Antibody substitutions against a DUF6471 domain protein

The target is a DUF6471 domain-containing protein from Gammaproteobacteria, and the sequence used here may be just one domain of it. Its binding site combines helix surfaces with neighboring loops. The structures are models and the outcomes are computed, so read every effect on binding as a prediction.

Target sequence: MNPDQNIKNRHSLSPYKLAITRYIRSSLALKGMKYEDLSMALDKKGICMTPENLRSKTHKGMFSADLFAVIVDVLELEDTALQEILKQVKNV

Starting antibody Fv: VH: QVQLVQSGAEVKKPGASVKVSCKASGYTFTSYSIHWVRQAPGQGLEWIGKIIIFFEITHFNQKFEDRATLTVDRSTSTVYMELSSLRSEDTAVYYCAKRDPSFLAYWGQGTTVTVSS VL: DIQMTQSPSSLSASVGDRVTITCRTSGNVGKMLAWYQQKPGKAPKLLIYNINILADAVPSRFSGSGSGTDYTLTISSLQPEDFATYYCQHNWFNDVTFGGGTKVEIK

Backbone model:
């Protein structure tokens, strides 16, 4: 992949990453949950993620699709996640 | 407006199964989960489980995992809760409920299930 | 699983009294705590969610507070229609648990 495609992709994906970051942060805040709590919930599902790793991935808005799906599941965001993320993209 | 309408009262013998329906209206049925809660006579509220309608994915209270089944009929916007191997302690009012957004804001009218010899 | 201990199990009070009901959790539930009102023969009604936010059409005499493991529901001036059983409930990572309930009787 050439450098110009990487820059273009980064620019085009930026609103989606920001929307994901904002959605996960606000969801945790609304629920009064810390990254330590999320880490423990993932561990109960056999997924080893440190609070620091989760904090970093959330800051970047960059989760693998499978990890994001599990986070949506454990946070019980299945009813709202995609709709709210896409709404946030439109407002960026 | 959101409405959850449940099937009528049931009388069952021990060892039988019961299937309670919950018909939803007033919102996009496939976009929201349906929860089930029961209440034995003179007792508190007990969560049974939920079904995520779009994916038909279920989560259960561990107490009920072996005996409870949640299914859906999308054409009639109806969720079914089936409880098998009934015992007298399963005598209760069974409620379906829907979140808005994180807590159970809408409830069905309840279905009385009586398990007796 | 996070246990919930609700107290008292029952109380009697007069119209106009201030009533306080408590709920204690065995672990942290963040803001995922709600209160429900249930009258005889009726489904529960969501009263307060996220510790202290009133649900729609709930009178302002109801309030919630708390943090950590200790939470309270307060009725500032008890009315005759407040005769009911009250339940706390947490919803913590697909662990949905109700407290044992508090029956409020009007003298």

Residues are numbered sequentially along each chain, and antibody residues are called heavy or light. On the target, the site includes an acidic group (D73, E76, E78 and D79), a largely hydrophobic patch (M33, L38, A41, V74 and L75, bordered by D37) and the positively charged K31. At the start, the heavy chain mainly faces the acidic group, while the light chain covers the patch and reaches target K31. Each mutant is made from, and compared with, the best design so far, called the template.

What does heavy I52W do? This isoleucine in CDR-H2 rests against target E78. The mutant comes out about level in the prediction, so the template stays. Tryptophan keeps the E78 contact and extends to target V72 and D73, but heavy S33 loses its hydrogen bond to target D79, and heavy K50 its salt bridge to target E76. The added surface and the lost polar contacts may cancel.

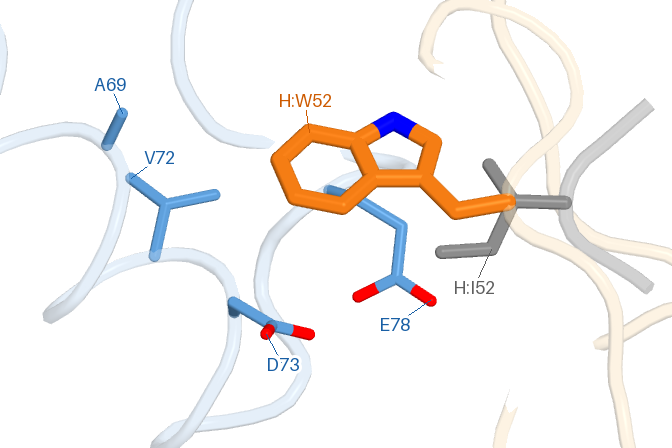
Heavy I52W near target V72, D73 and E78, with the old side chain in gray, the new one in orange and target residues in blue. Only one of the repeated predictions is pictured each time, with dashes for its possible hydrogen bonds; the text follows the consensus of the predictions, so the two can differ.

How does heavy S102D fare? The serine, in CDR-H3, only grazes target K31. In the prediction this mutant comes out ahead, and it becomes the template. The aspartate forms a salt bridge with K31, and turning a marginal contact into a pair of opposite charges is the likely source of the gain.

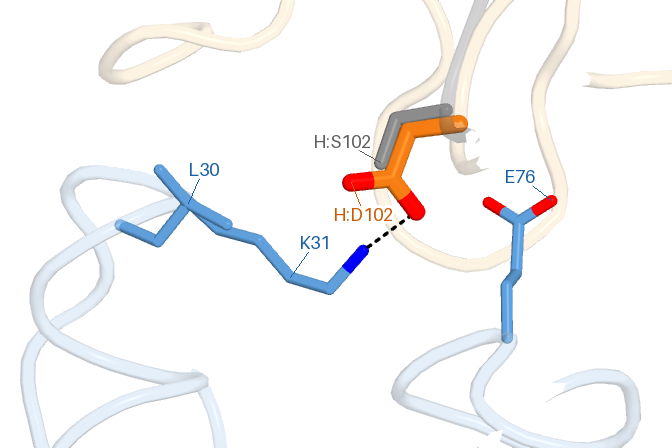
Heavy S102D with target L30, K31 and E76.

What happens with heavy Y32W + S33H? Both positions are in CDR-H1, where the tyrosine lies against target D79 and the serine hydrogen-bonds to target E78 and D79, using its backbone as well for D79. The pair comes out behind in the prediction and is dropped. Tryptophan hardly reaches D79, and histidine bonds only to E78. Heavy F55 gains contact with E78, but heavy K50 loses its salt bridge there, and heavy H59 and light N94 lose their hydrogen bonds to target D73. The larger side chains may disturb the polar network, though their separate effects are unknown.

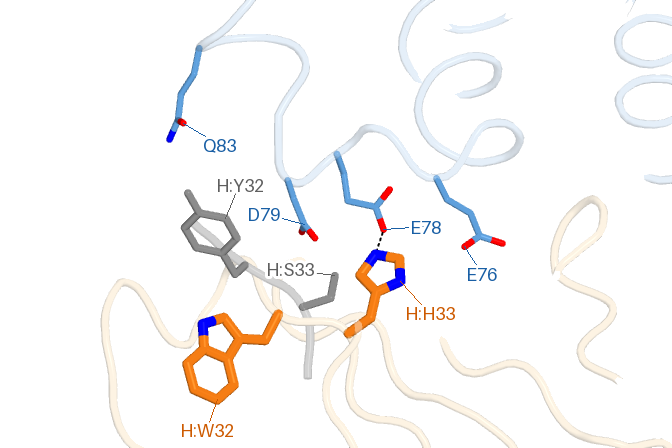
Heavy Y32W + S33H with target E76, E78, D79 and Q83.

What is the effect of light G30R? This CDR-L1 glycine makes only faint contact with target K31 and G32. The prediction puts the mutant behind the template. Arginine lies along target G32, M33 and K34 and forms a salt bridge with target D37, but it also brings its positive charge close to that of K34. Repulsion, or the loss of glycine's backbone freedom, may outweigh the new bridge.

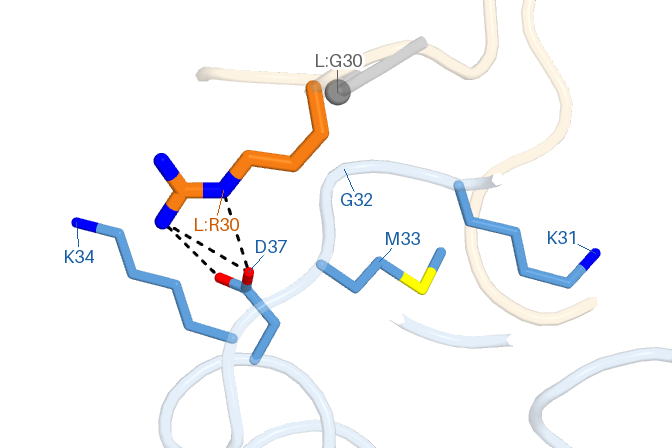
Light G30R with target K31, G32, M33, K34 and D37.

Where does heavy H59A + D102F leave the design? The CDR-H2 histidine hydrogen-bonds to target D73, and the aspartate holds the salt bridge to target K31. This mutant comes out behind in the prediction and is set aside. Alanine makes no lasting contact, phenylalanine settles against target L30, K31 and L77, and heavy K50 loses its bridge to target E76. The new packing apparently fails to repay the lost polar contacts, but the cost cannot be divided between the substitutions.

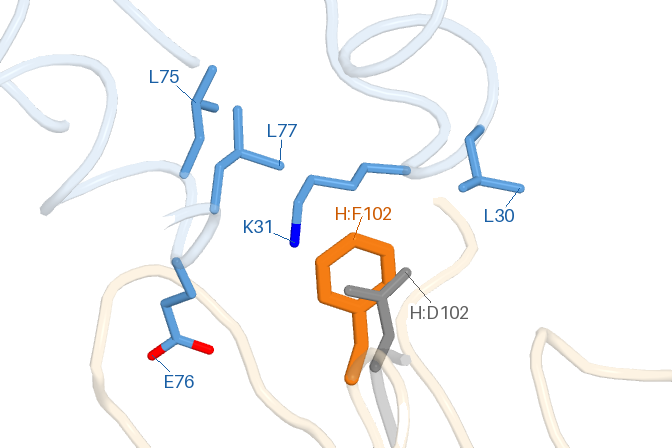
Heavy D102F with target L30, K31, L75, E76 and L77.

What follows from light F93Y? The phenylalanine in CDR-L3 sits in the hydrophobic patch, touching target M33, D37, L38, A41, V74 and L75. The mutant comes out far behind in the prediction, and the template is kept. The modeled complex is too uncertain for new contacts to be described. Tyrosine adds only a hydroxyl, so a plausible explanation is that this snug, mostly nonpolar spot has neither room nor a partner for it.

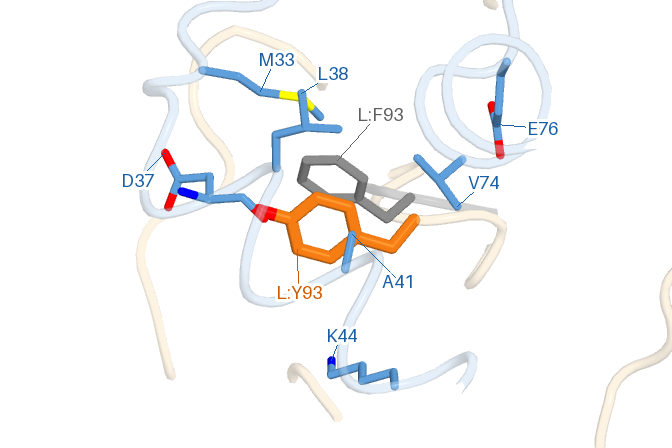
Light F93Y with target M33, D37, L38, A41, K44, V74 and E76.

How does heavy D102T compare? The aspartate being replaced is the salt-bridge partner of target K31. Threonine comes out behind in the prediction, so aspartate stays. Like the original serine, it only brushes K31. Light N50 gains a hydrogen bond to the backbone of target L30, but that seems too little to replace the charge pair.

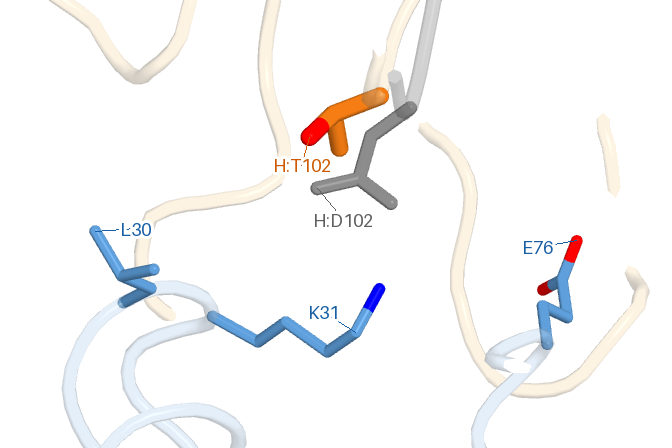
Heavy D102T with target L30, K31 and E76.

What about heavy I52V? Here the isoleucine against target E78 is shortened by one carbon. The prediction has mutant and template roughly even, and isoleucine is retained. Valine still touches E78, while heavy Y32 loses its contact with target D79. Taken with the tryptophan result, this suggests that the position tolerates hydrophobic side chains of quite different sizes.

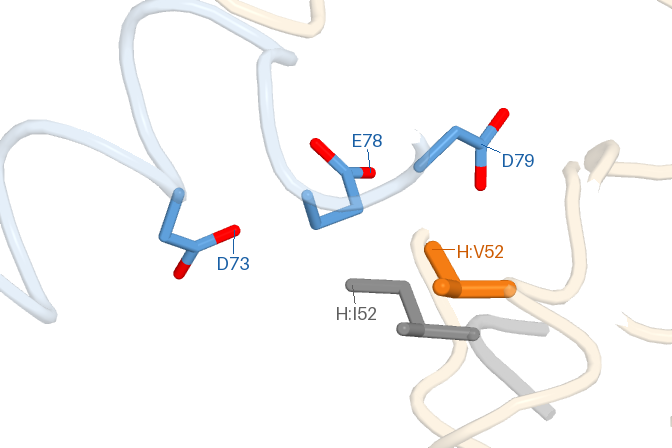
Heavy I52V with target D73, E78 and D79.

What does light M32L bring? This CDR-L1 methionine lies against target K31. In the prediction the mutant comes out behind, and it is not kept. Leucine touches the same lysine, so the contacts do not explain the difference. Methionine's flexible, unbranched chain may simply fit better.

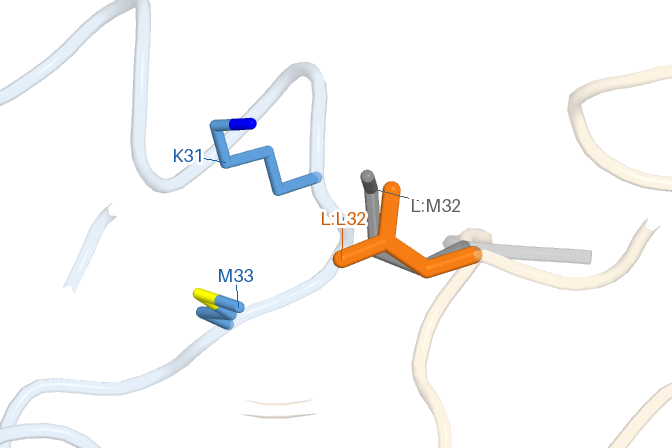
Light M32L with target K31 and M33.

How does light V96Y turn out? The valine, in CDR-L3, has no persistent contact with the target. The mutant comes out ahead in the prediction and takes over as the template. Tyrosine reaches target E76, both resting against it and forming a hydrogen bond. The gain probably comes from a side chain long enough to span the gap, with a hydroxyl suited to an acidic partner.

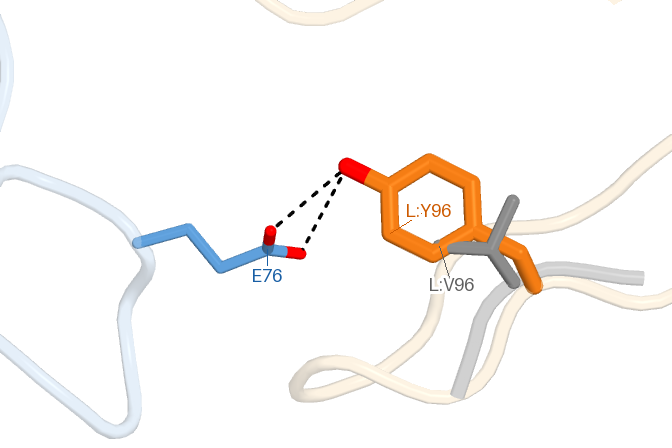
Light V96Y with target E76.

What comes of heavy S33D? The serine hydrogen-bonds to target E78 and D79, with a backbone bond to D79 as well. The prediction leaves this mutant far behind, and serine stays. Aspartate places a negative charge near target E76, E78 and D79, the serine's bonds disappear, and heavy R99 loses its salt bridge to E76. Repulsion from the acidic group is the likely cause.

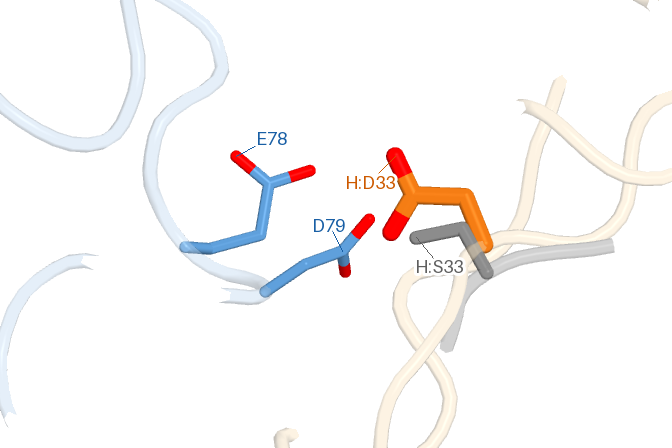
Heavy S33D with target E78 and D79.

What is the result of heavy Y32H + P101H? The tyrosine rests against target D79, while the CDR-H3 proline makes no regular contact. Together they come out ahead in the prediction, and both enter the template. Heavy H32 only skims D79, heavy H101 stays out of steady contact, and heavy R99 loses a salt bridge to target E78 that it had in the previous template. These contacts do not account for the gain. Loop shape or local charge might contribute, and neither substitution can be credited alone.

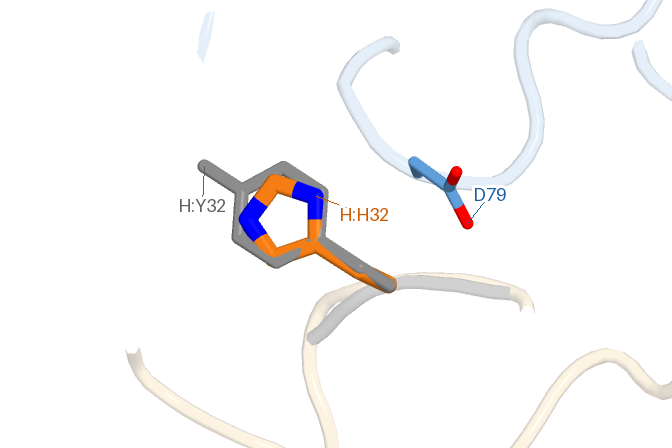
Heavy Y32H with target D79.

How does the template respond to heavy S33E? The serine now holds target D79 through a backbone hydrogen bond. This mutant comes out far behind in the prediction and is discarded. Glutamate sits close to the like charges of target E76, E78 and D79, and salt bridges are lost from heavy K50 to E78 and from heavy R99 to E76. Since both acids fare badly here, charge is probably the problem, and extra length does not relieve it.

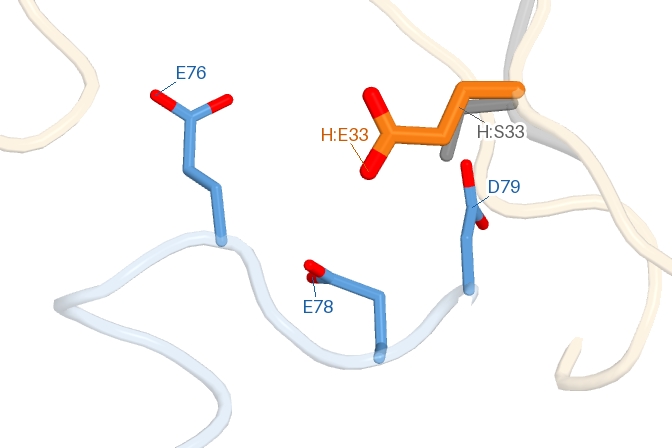
Heavy S33E with target E76, E78 and D79.

What does light M32W change? The methionine's contact is with target K31. Tryptophan comes out far behind in the prediction, leaving the template unchanged. It touches target K31 and M33 and hydrogen-bonds to the K31 backbone, while light N91 gains a bond to target E76. However, light K31 loses its backbone-to-backbone bond with target K31 and its contact with target G32, and light F93 parts from target L38. The bulky ring may displace its neighbors, which, together with the leucine result, suggests a position sensitive to shape.

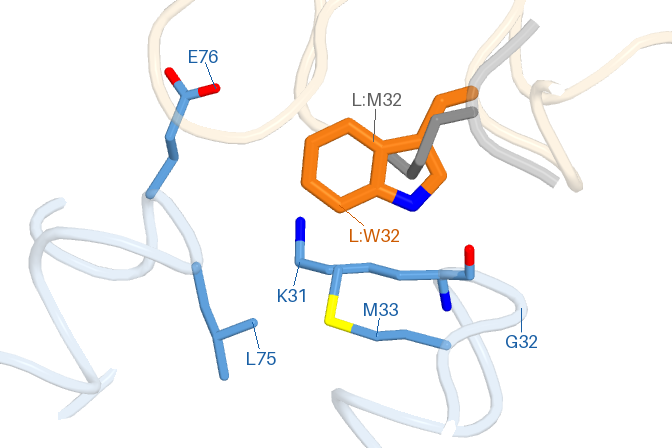
Light M32W with target K31, G32, M33, L75 and E76.

Where does heavy D102G land? It removes the side chain that pairs with target K31. The mutant comes out behind in the prediction, and aspartate is kept. Glycine makes no stable contact, and although heavy R99 regains its bridge to target E78, light F93 loses touch with target L38 and L75. As with threonine, the missing charge pair is the simplest explanation, perhaps compounded by a looser loop.

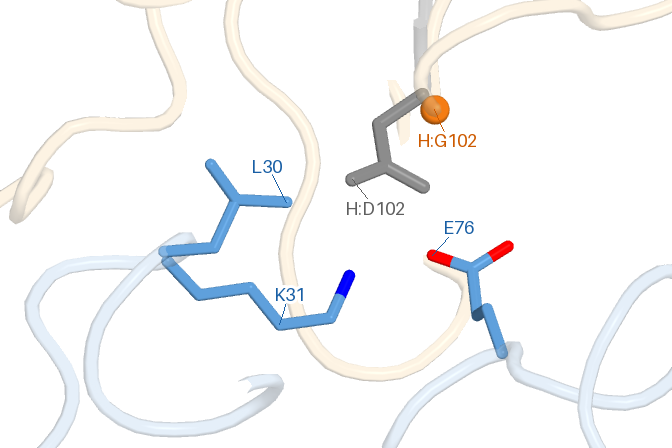
Heavy D102G with target L30, K31 and E76.

What happens with heavy R99Y? This CDR-H3 arginine lies against target E76, forming a salt bridge with it and a hydrogen bond to its backbone, though it also sits near the like charge of target K31. In the prediction the mutant comes out far behind, so arginine remains. Tyrosine makes only glancing contact with target K31, E76 and D79. The hold on E76 appears to be worth much more than any relief from repulsion.

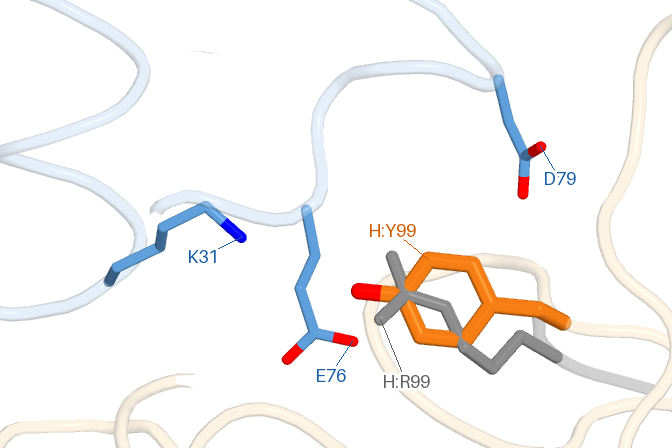
Heavy R99Y with target K31, E76 and D79.

The best design overall carries heavy Y32H + P101H + S102D and light V96Y. It comes out far ahead of the starting antibody in the prediction, and its interface is modeled with confidence.

Final sequence: VH: QVQLVQSGAEVKKPGASVKVSCKASGYTFTSHSIHWVRQAPGQGLEWIGKIIIFFEITHFNQKFEDRATLTVDRSTSTVYMELSSLRSEDTAVYYCAKRDHDFLAYWGQGTTVTVSS VL: DIQMTQSPSSLSASVGDRVTITCRTSGNVGKMLAWYQQKPGKAPKLLIYNINILADAVPSRFSGSGSGTDYTLTISSLQPEDFATYYCQHNWFNDYTFGGGTKVEIK

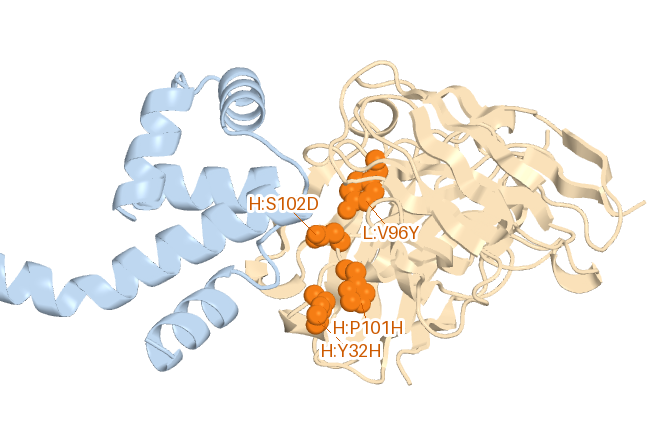
The whole final complex, with the target in pale blue, the antibody in pale orange and the side chains that differ from the start as orange spheres.

So what does this target want from a binder? Around its acidic group, the predictions favor positive charges and hydrogen-bond donors: heavy R99 and light Y96 at target E76, heavy K50 between target E76 and E78, heavy H59 and light N94 at target D73, and a small, neutral serine at heavy 33 beside target D79. At target K31 they favor aspartate at heavy 102 and methionine at light 32, with light K31 supplying a backbone bond. The hydrophobic patch is best served by phenylalanine at light 93, flanked by light W92. Heavy 52 accepts varied hydrophobic side chains, and the histidines at heavy 32 and 101 are favored as a pair, for unclear reasons.

The predictions argue against acids at heavy 33, tyrosine at light 93 or heavy 99, arginine at light 30, leucine or tryptophan at light 32, and giving up the charge at heavy 102. The new contacts they favor complement the target's chemistry while leaving the existing interface in place.